# A nanobody against a fungal DRBM domain, side chain by side chain

The target is a DRBM domain-containing protein from Polyporales: MSLNDGTVALNNLLQQKNQLTLLSWEESRSGPHHAPLWTSICKINGQEIARGTGAAKYLARDMAAKAAHEYLTQAAAGQ

The starting binder is a 112-residue nanobody: EVQLVESGGGLVQAGGSLRLSCVASGITDSNYAMAWYRQPPGNERDWVATIVLQLEVEADSVKGRFTVSRDNAKNTLYLQMNSLEPEDTATYYCWDRRNNIWGQGTLVTVSS

In silico complex, binder last:
Amino acid sequence: MSLNDGTVALNNLLQQKNQLTLLSWEESRSGPHHAPLWTSICKINGQEIARGTGAAKYLARDMAAKAAHEYLTQAAAGQ
Amino acid sequence: EVQLVESGGGLVQAGGSLRLSCVASGITDSNYAMAWYRQPPGNERDWVATIVLQLEVEADSVKGRFTVSRDNAKNTLYLQMNSLEPEDTATYYCWDRRNNIWGQGTLVTVSS
């Protein structure tokens, strides 16, 4: 259940293309100690393509990864 | 303003190859995705391939057969289609994510 579905999907897509080395992350924590906010920025070749936030690092990364996967596959295009 | 014009479609025998072109008139931004979609007769548009910066990804249904590429000097996006199958018959559209602009499409018909 707690697998990072977005992170798995993104990694699988990039690994299939042998392009995992283009993927990098910038992560930061903000907010008060007892209620931290994590921000994860998903980058391709150093450029941000998506970001996410969450109460824990893995939640922020998973949100960013889901958004990145959708960006790359354009699943929401054609609205 | 950006305009996209696809070309290269046509009638081809199964097993054949075509190369589609999408010429952008206006400024595009390689930091944003450009993509190929296709709309088979009577169906919705399906994602085919995306290019952003140096990353090139293709949908599983066309992996190994189709290759997306870009010539920034010519402001042109390409889709090389090999080993074409009748199921690849569709109108192919170019899409620029930054501006949310579609081309008019180019028809590809693959006969058996």

The site spans two helices of the target, one bearing L13 and L14 and the other Y71 and L72, along with the neighboring strands at I44 and Q47. A polar loop presents Q16 and K17, and an alanine-rich tail follows the second helix. Nanobody positions are numbered straight along the chain, without an antibody numbering scheme.

All structures and binding effects here are model predictions, and none is an experimental measurement. Each step alters the reference, meaning the best design so far, and is compared with it.

## CDR1 and CDR3 at the target's helix

What happens when A33V in CDR1 is combined with R97I in CDR3? The pair is predicted to diminish binding. In the reference, both residues lie against the target's Y71, and A33 also hydrogen-bonds to it through the backbone. With the changes, the model finds no reliable way to place the nanobody. Both new side chains branch close to the backbone and might fit poorly beside the ring, but this step cannot separate their effects. Neither is kept.

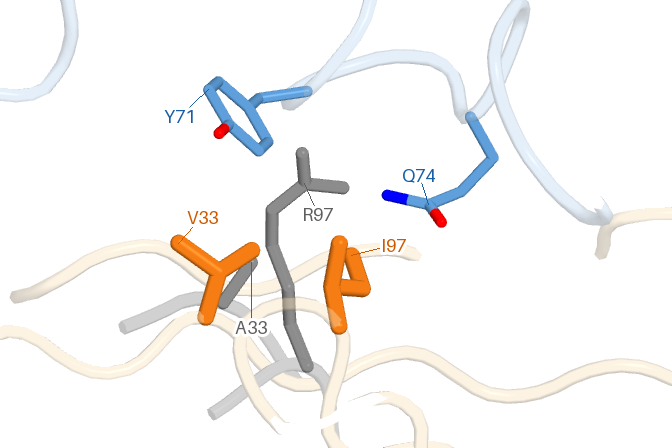
R97I and A33V near the target's Y71 and Q74, with old side chains in gray, new ones in orange and target residues in blue. Only one of the repeated predictions is pictured each time, with dashes for its possible hydrogen bonds; the text counts only contacts that most of the models share.

How does R97L fare on its own? Predicted affinity is lower. Arginine rests against the target's Y71, whereas the leucine variant has no dependable docked position. Leucine can pack on an aromatic ring, so the result suggests that arginine's reach or charged tip matters too. The starting design remains the reference.

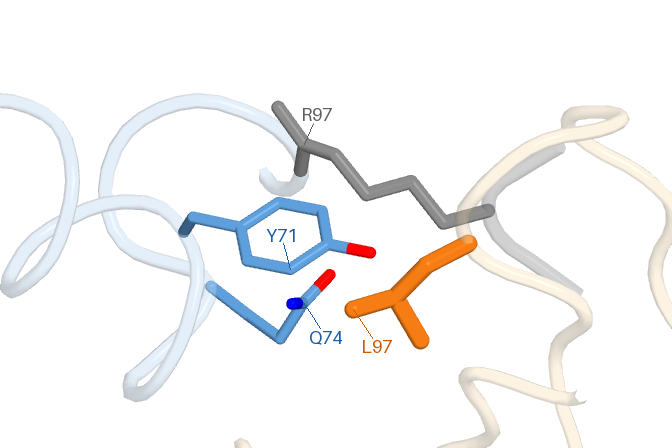
R97L beside the target's Y71 and Q74.

## CDR2 between the strands and helices

What does V52Y do in CDR2? It is predicted to boost binding by a wide margin. Valine only grazes the target's Y71 and L72, while tyrosine packs against both and reaches I44 and I49 on the strands. The larger ring probably fills a hydrophobic space between helix and sheet. Elsewhere, the binder's Y37 gains packing and a hydrogen bond at the target's A75, and R97 now bonds to the backbone of Y71. This design becomes the reference.

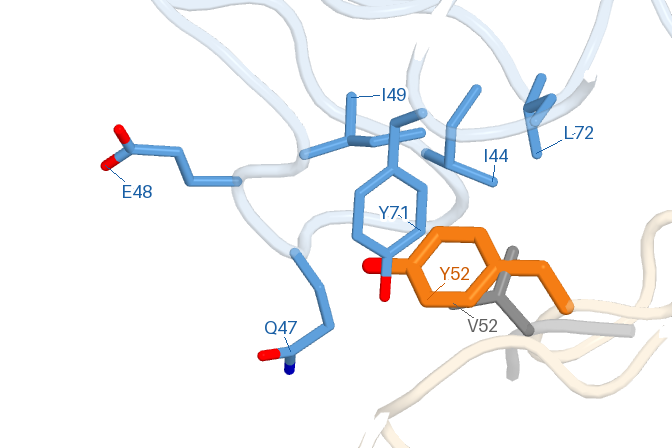
V52Y among the target's I44, I49, Y71 and L72.

What about E58S, farther along CDR2? Predicted affinity is essentially unchanged. Glutamate forms a salt bridge with the target's K17, and serine instead hydrogen-bonds to Q16 through both side chain and backbone. One polar interaction seems to substitute for another, so the reference keeps E58.

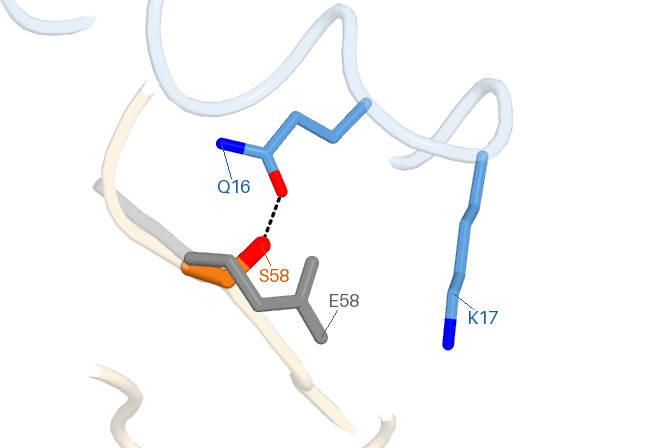
E58S next to the target's Q16 and K17.

How does the design respond to V57N, one residue earlier? The predicted effect is strongly negative. Valine packs on the target's L13, and with asparagine the model cannot settle on a complex. An amide against a leucine would likely give up hydrogen bonds to water and get little in return. Valine stays.

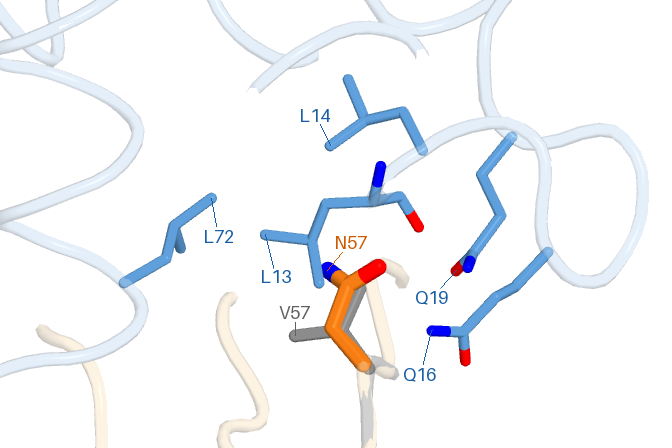
V57N, with the variant laid onto the earlier design's pose, near the target's L13, L14 and L72.

## Around the CDR loops

Does N99S in CDR3 make a difference? The variant performs about level with the reference in silico. Neither asparagine nor serine holds a lasting contact with the target, which fits a neutral exchange of small polar residues. The change is not adopted.

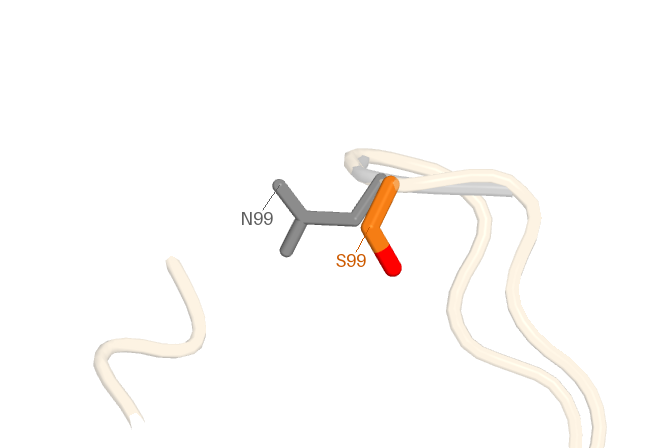
N99S, with no target residue close enough to be drawn.

What comes of pairing Q54N and E58Y in CDR2? Together they underperform in silico. Position 54 only skims the target's Q19, L22 and N45 with either amide. Tyrosine at 58 replaces the K17 salt bridge with glancing contacts to L13, Q16 and K17, and the binder's W47 loses its hydrogen bond to the backbone of L72. Giving up the salt bridge with no firm replacement may contribute, but neither change is tested alone. Both are dropped.

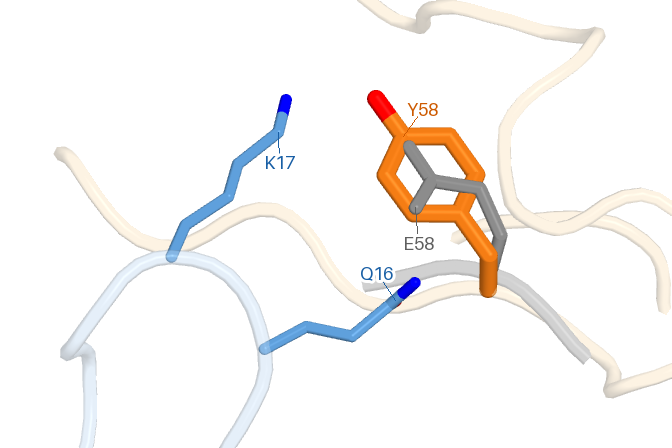
E58Y beside the target's Q16 and K17.

Where does Y52A leave the design? Predicted affinity falls. Tyrosine packs against the target's I44, I49, Y71 and L72, while alanine just brushes I44 and L72. Both valine and alanine trail tyrosine here, supporting the idea that this space needs a large side chain. Y52 is retained.

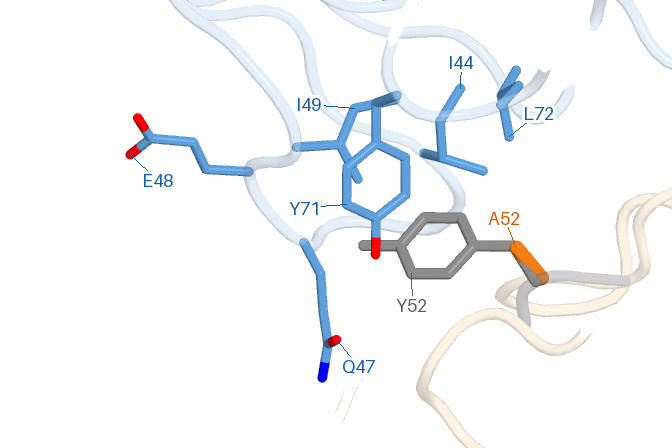
Y52A among the target's I44, I49, Y71 and L72.

And E56T, in the middle of CDR2? The predicted effect is negative. The backbone hydrogen bond to the target's Q19 survives, but the salt bridge with K17 becomes an ordinary hydrogen bond. The binder's L53 also stops packing on I44. A neutral hydroxyl appears to be a poorer partner for the lysine than a carboxylate, and E56 stays.

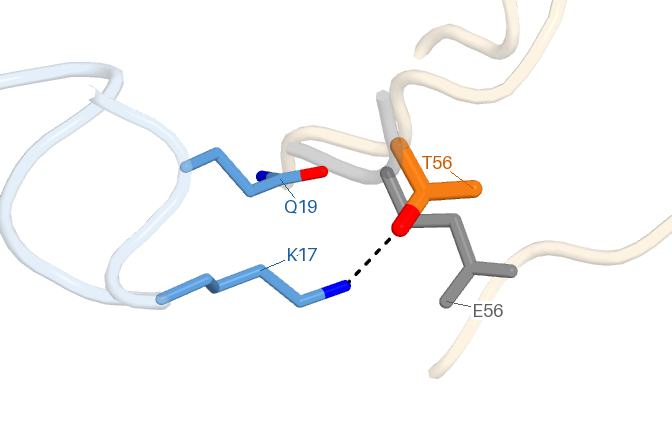
E56T near the target's K17 and Q19.

What is the effect of Y32F in CDR1? The model predicts no real change in binding. Either ring makes only marginal contact with the target's Y71, so the hydroxyl seems to add little. The neighboring A33 loses its backbone hydrogen bond to Y71, with no evident cost overall. The reference keeps Y32.

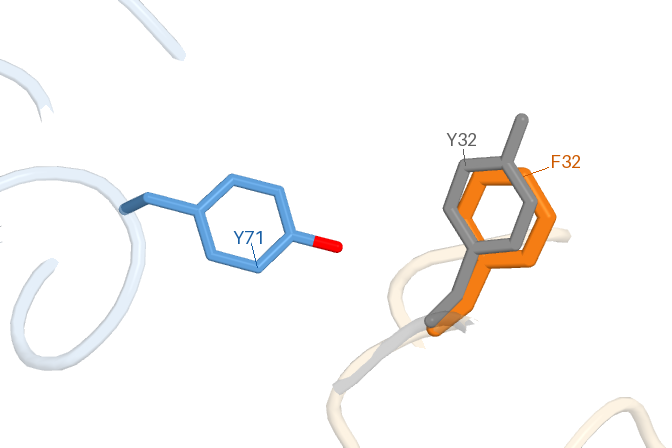
Y32F beside the target's Y71.

## CDR2 along the edge of the sheet

How do L53A and E58S work together in CDR2? The pair outperforms the reference in silico. Leucine packs on the target's I44 and Q47, while alanine touches them and N45 only lightly. Position 58 exchanges its K17 salt bridge for a backbone hydrogen bond to Q16. Meanwhile, the binder's Y52 gains packing on Q47 and a hydrogen bond to the backbone of E48.

E58S alone is neutral on this same reference, which points to L53A or to the combination. A smaller neighbor may let Y52 settle closer to the strand. Both changes enter the new reference.

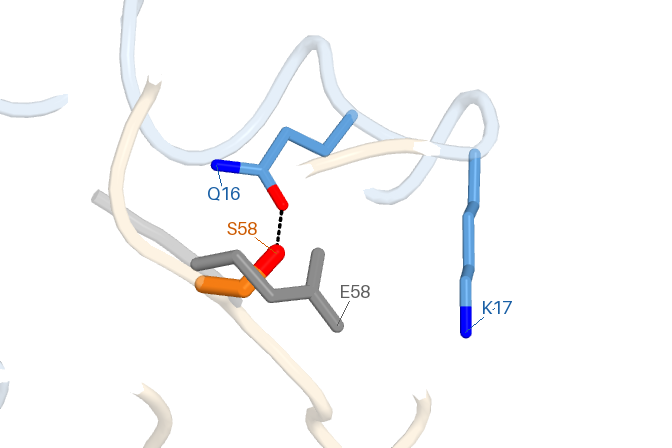
E58S near the target's Q16 and K17.

What if the same position goes on to glycine, with A53G? This is predicted to diminish binding. Alanine's light contacts with the target's I44, N45 and Q47 disappear, as do Y52's recent gains at Q47 and E48. The binder's N31 also loses a backbone hydrogen bond to Q47. Glycine may leave the loop too flexible, whereas a methyl group could steady it without leucine's bulk. A53 remains.

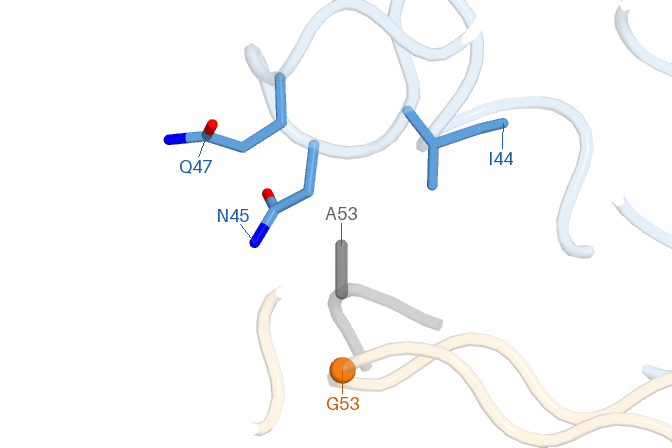
A53G near the target's I44, N45 and Q47.

## CDR3 at the end of the helix

How does R97L behave in the current reference? Predicted affinity is much lower. Arginine now packs on the target's Y71 and hydrogen-bonds to the backbones of Y71 and Q74. Leucine's side chain cannot make such bonds, and the variant again yields no trustworthy complex. It is discarded.

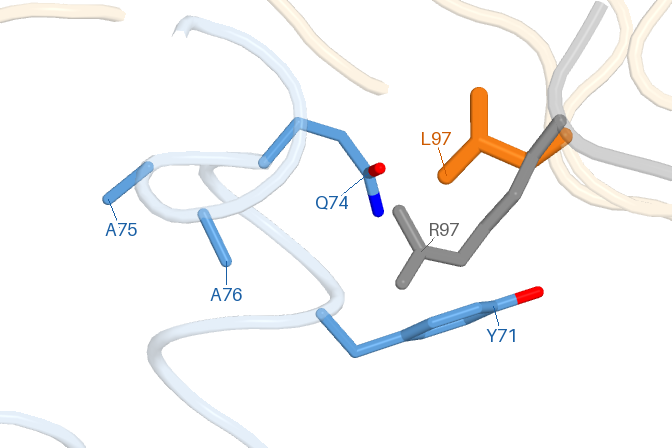
R97L near the target's Y71, Q74, A75 and A76.

What does R97H do at that position? It too underperforms heavily in silico. Histidine keeps the packing on Y71 but loses the bonds to the backbones of Y71 and Q74, and the binder's Y37 loses its bond to the backbone of T73. Packing alone appears insufficient. Arginine's long, positively charged side chain probably suits the free carbonyls at the end of a helix, and it stays.

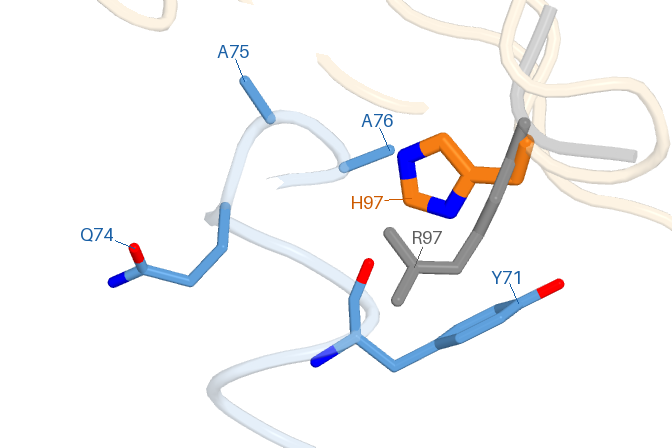
R97H near the target's Y71, Q74, A75 and A76.

## CDR2 beside the target's N45

What follows from Q54G in CDR2? The predicted effect is positive. Glutamine and glycine both make only faint contact with the target's Q19, L22 and N45, so the contacts do not explain the gain. Glycine may ease a tight bend in the loop or relieve crowding. The change joins the reference.

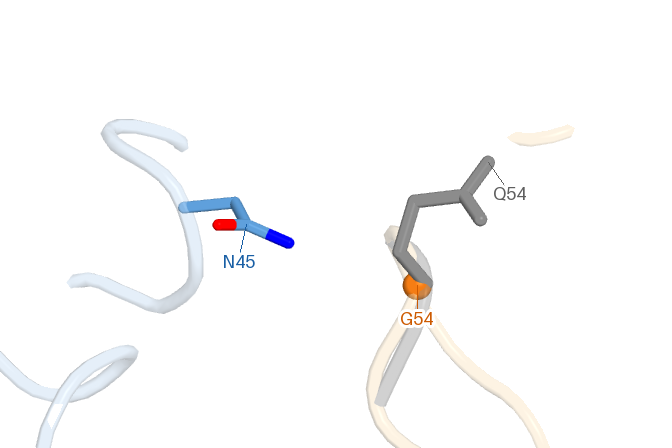
Q54G beside the target's N45.

And what of G54F at the same spot? It is predicted to diminish binding sharply. Glycine sits lightly beside the target's Q19, L22 and N45, while phenylalanine leaves the model without a convincing arrangement of the two proteins. A bulky ring could crowd the site or disfavor the bend, and either would fit glycine's advantage over glutamine. G54 stays.

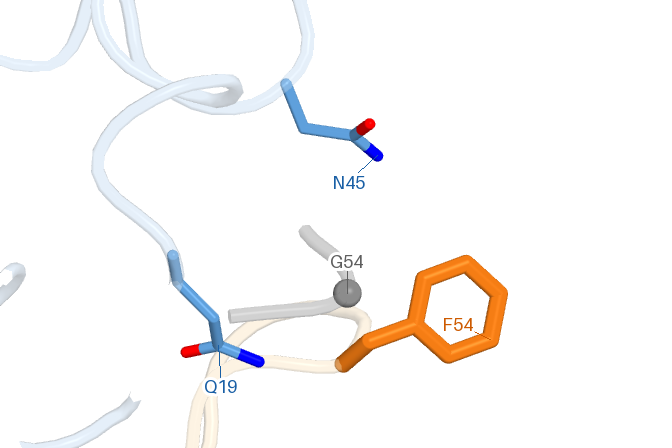
G54F near the target's Q19 and N45.

## What this target wants from a binder

The best design carries V52Y, L53A, Q54G and E58S. It far outperforms the start in silico, and its interface is predicted with confidence.

Its sequence is: EVQLVESGGGLVQAGGSLRLSCVASGITDSNYAMAWYRQPPGNERDWVATIYAGLEVSADSVKGRFTVSRDNAKNTLYLQMNSLEPEDTATYYCWDRRNNIWGQGTLVTVSS

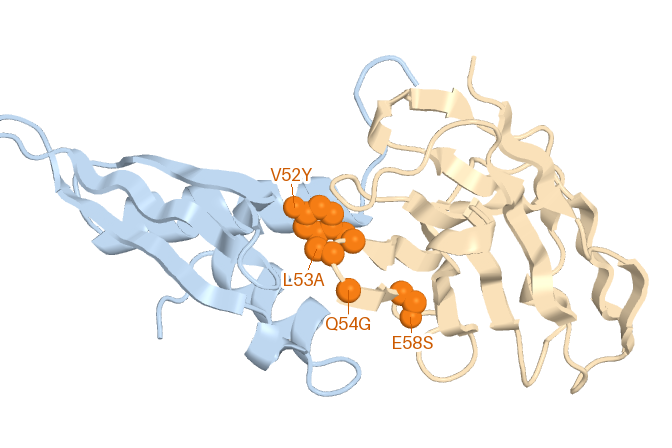
The final complex, with the target in pale blue, the binder in pale orange and side chains that differ from the start as orange spheres.

The predictions favor a hydrophobic center built from CDR2. The binder's Y52 supplies a large ring between the target's I44, I49, Y71 and L72, and also hydrogen-bonds along the strand. Nonpolar V57 covers L13. L55, never varied, packs on L14, L22, I44 and L72. Between Y52 and L55, small residues do best: alanine at 53 and glycine at 54.

Around that center, the model prefers arginine at 97 for the backbones of the target's Y71 and Q74, and glutamate at 56 for K17. Position 58 accepts glutamate or serine, while 32 and 99 tolerate the conservative changes tried. The binder's Y37, W47, W95 and W102 line the helix end and tail, though their importance is untested.

The predictions argue against shrinking Y52, making V57 polar, removing the charge at 56 or replacing R97 with a shorter side chain. They also disfavor glycine at 53 and a bulky ring at 54.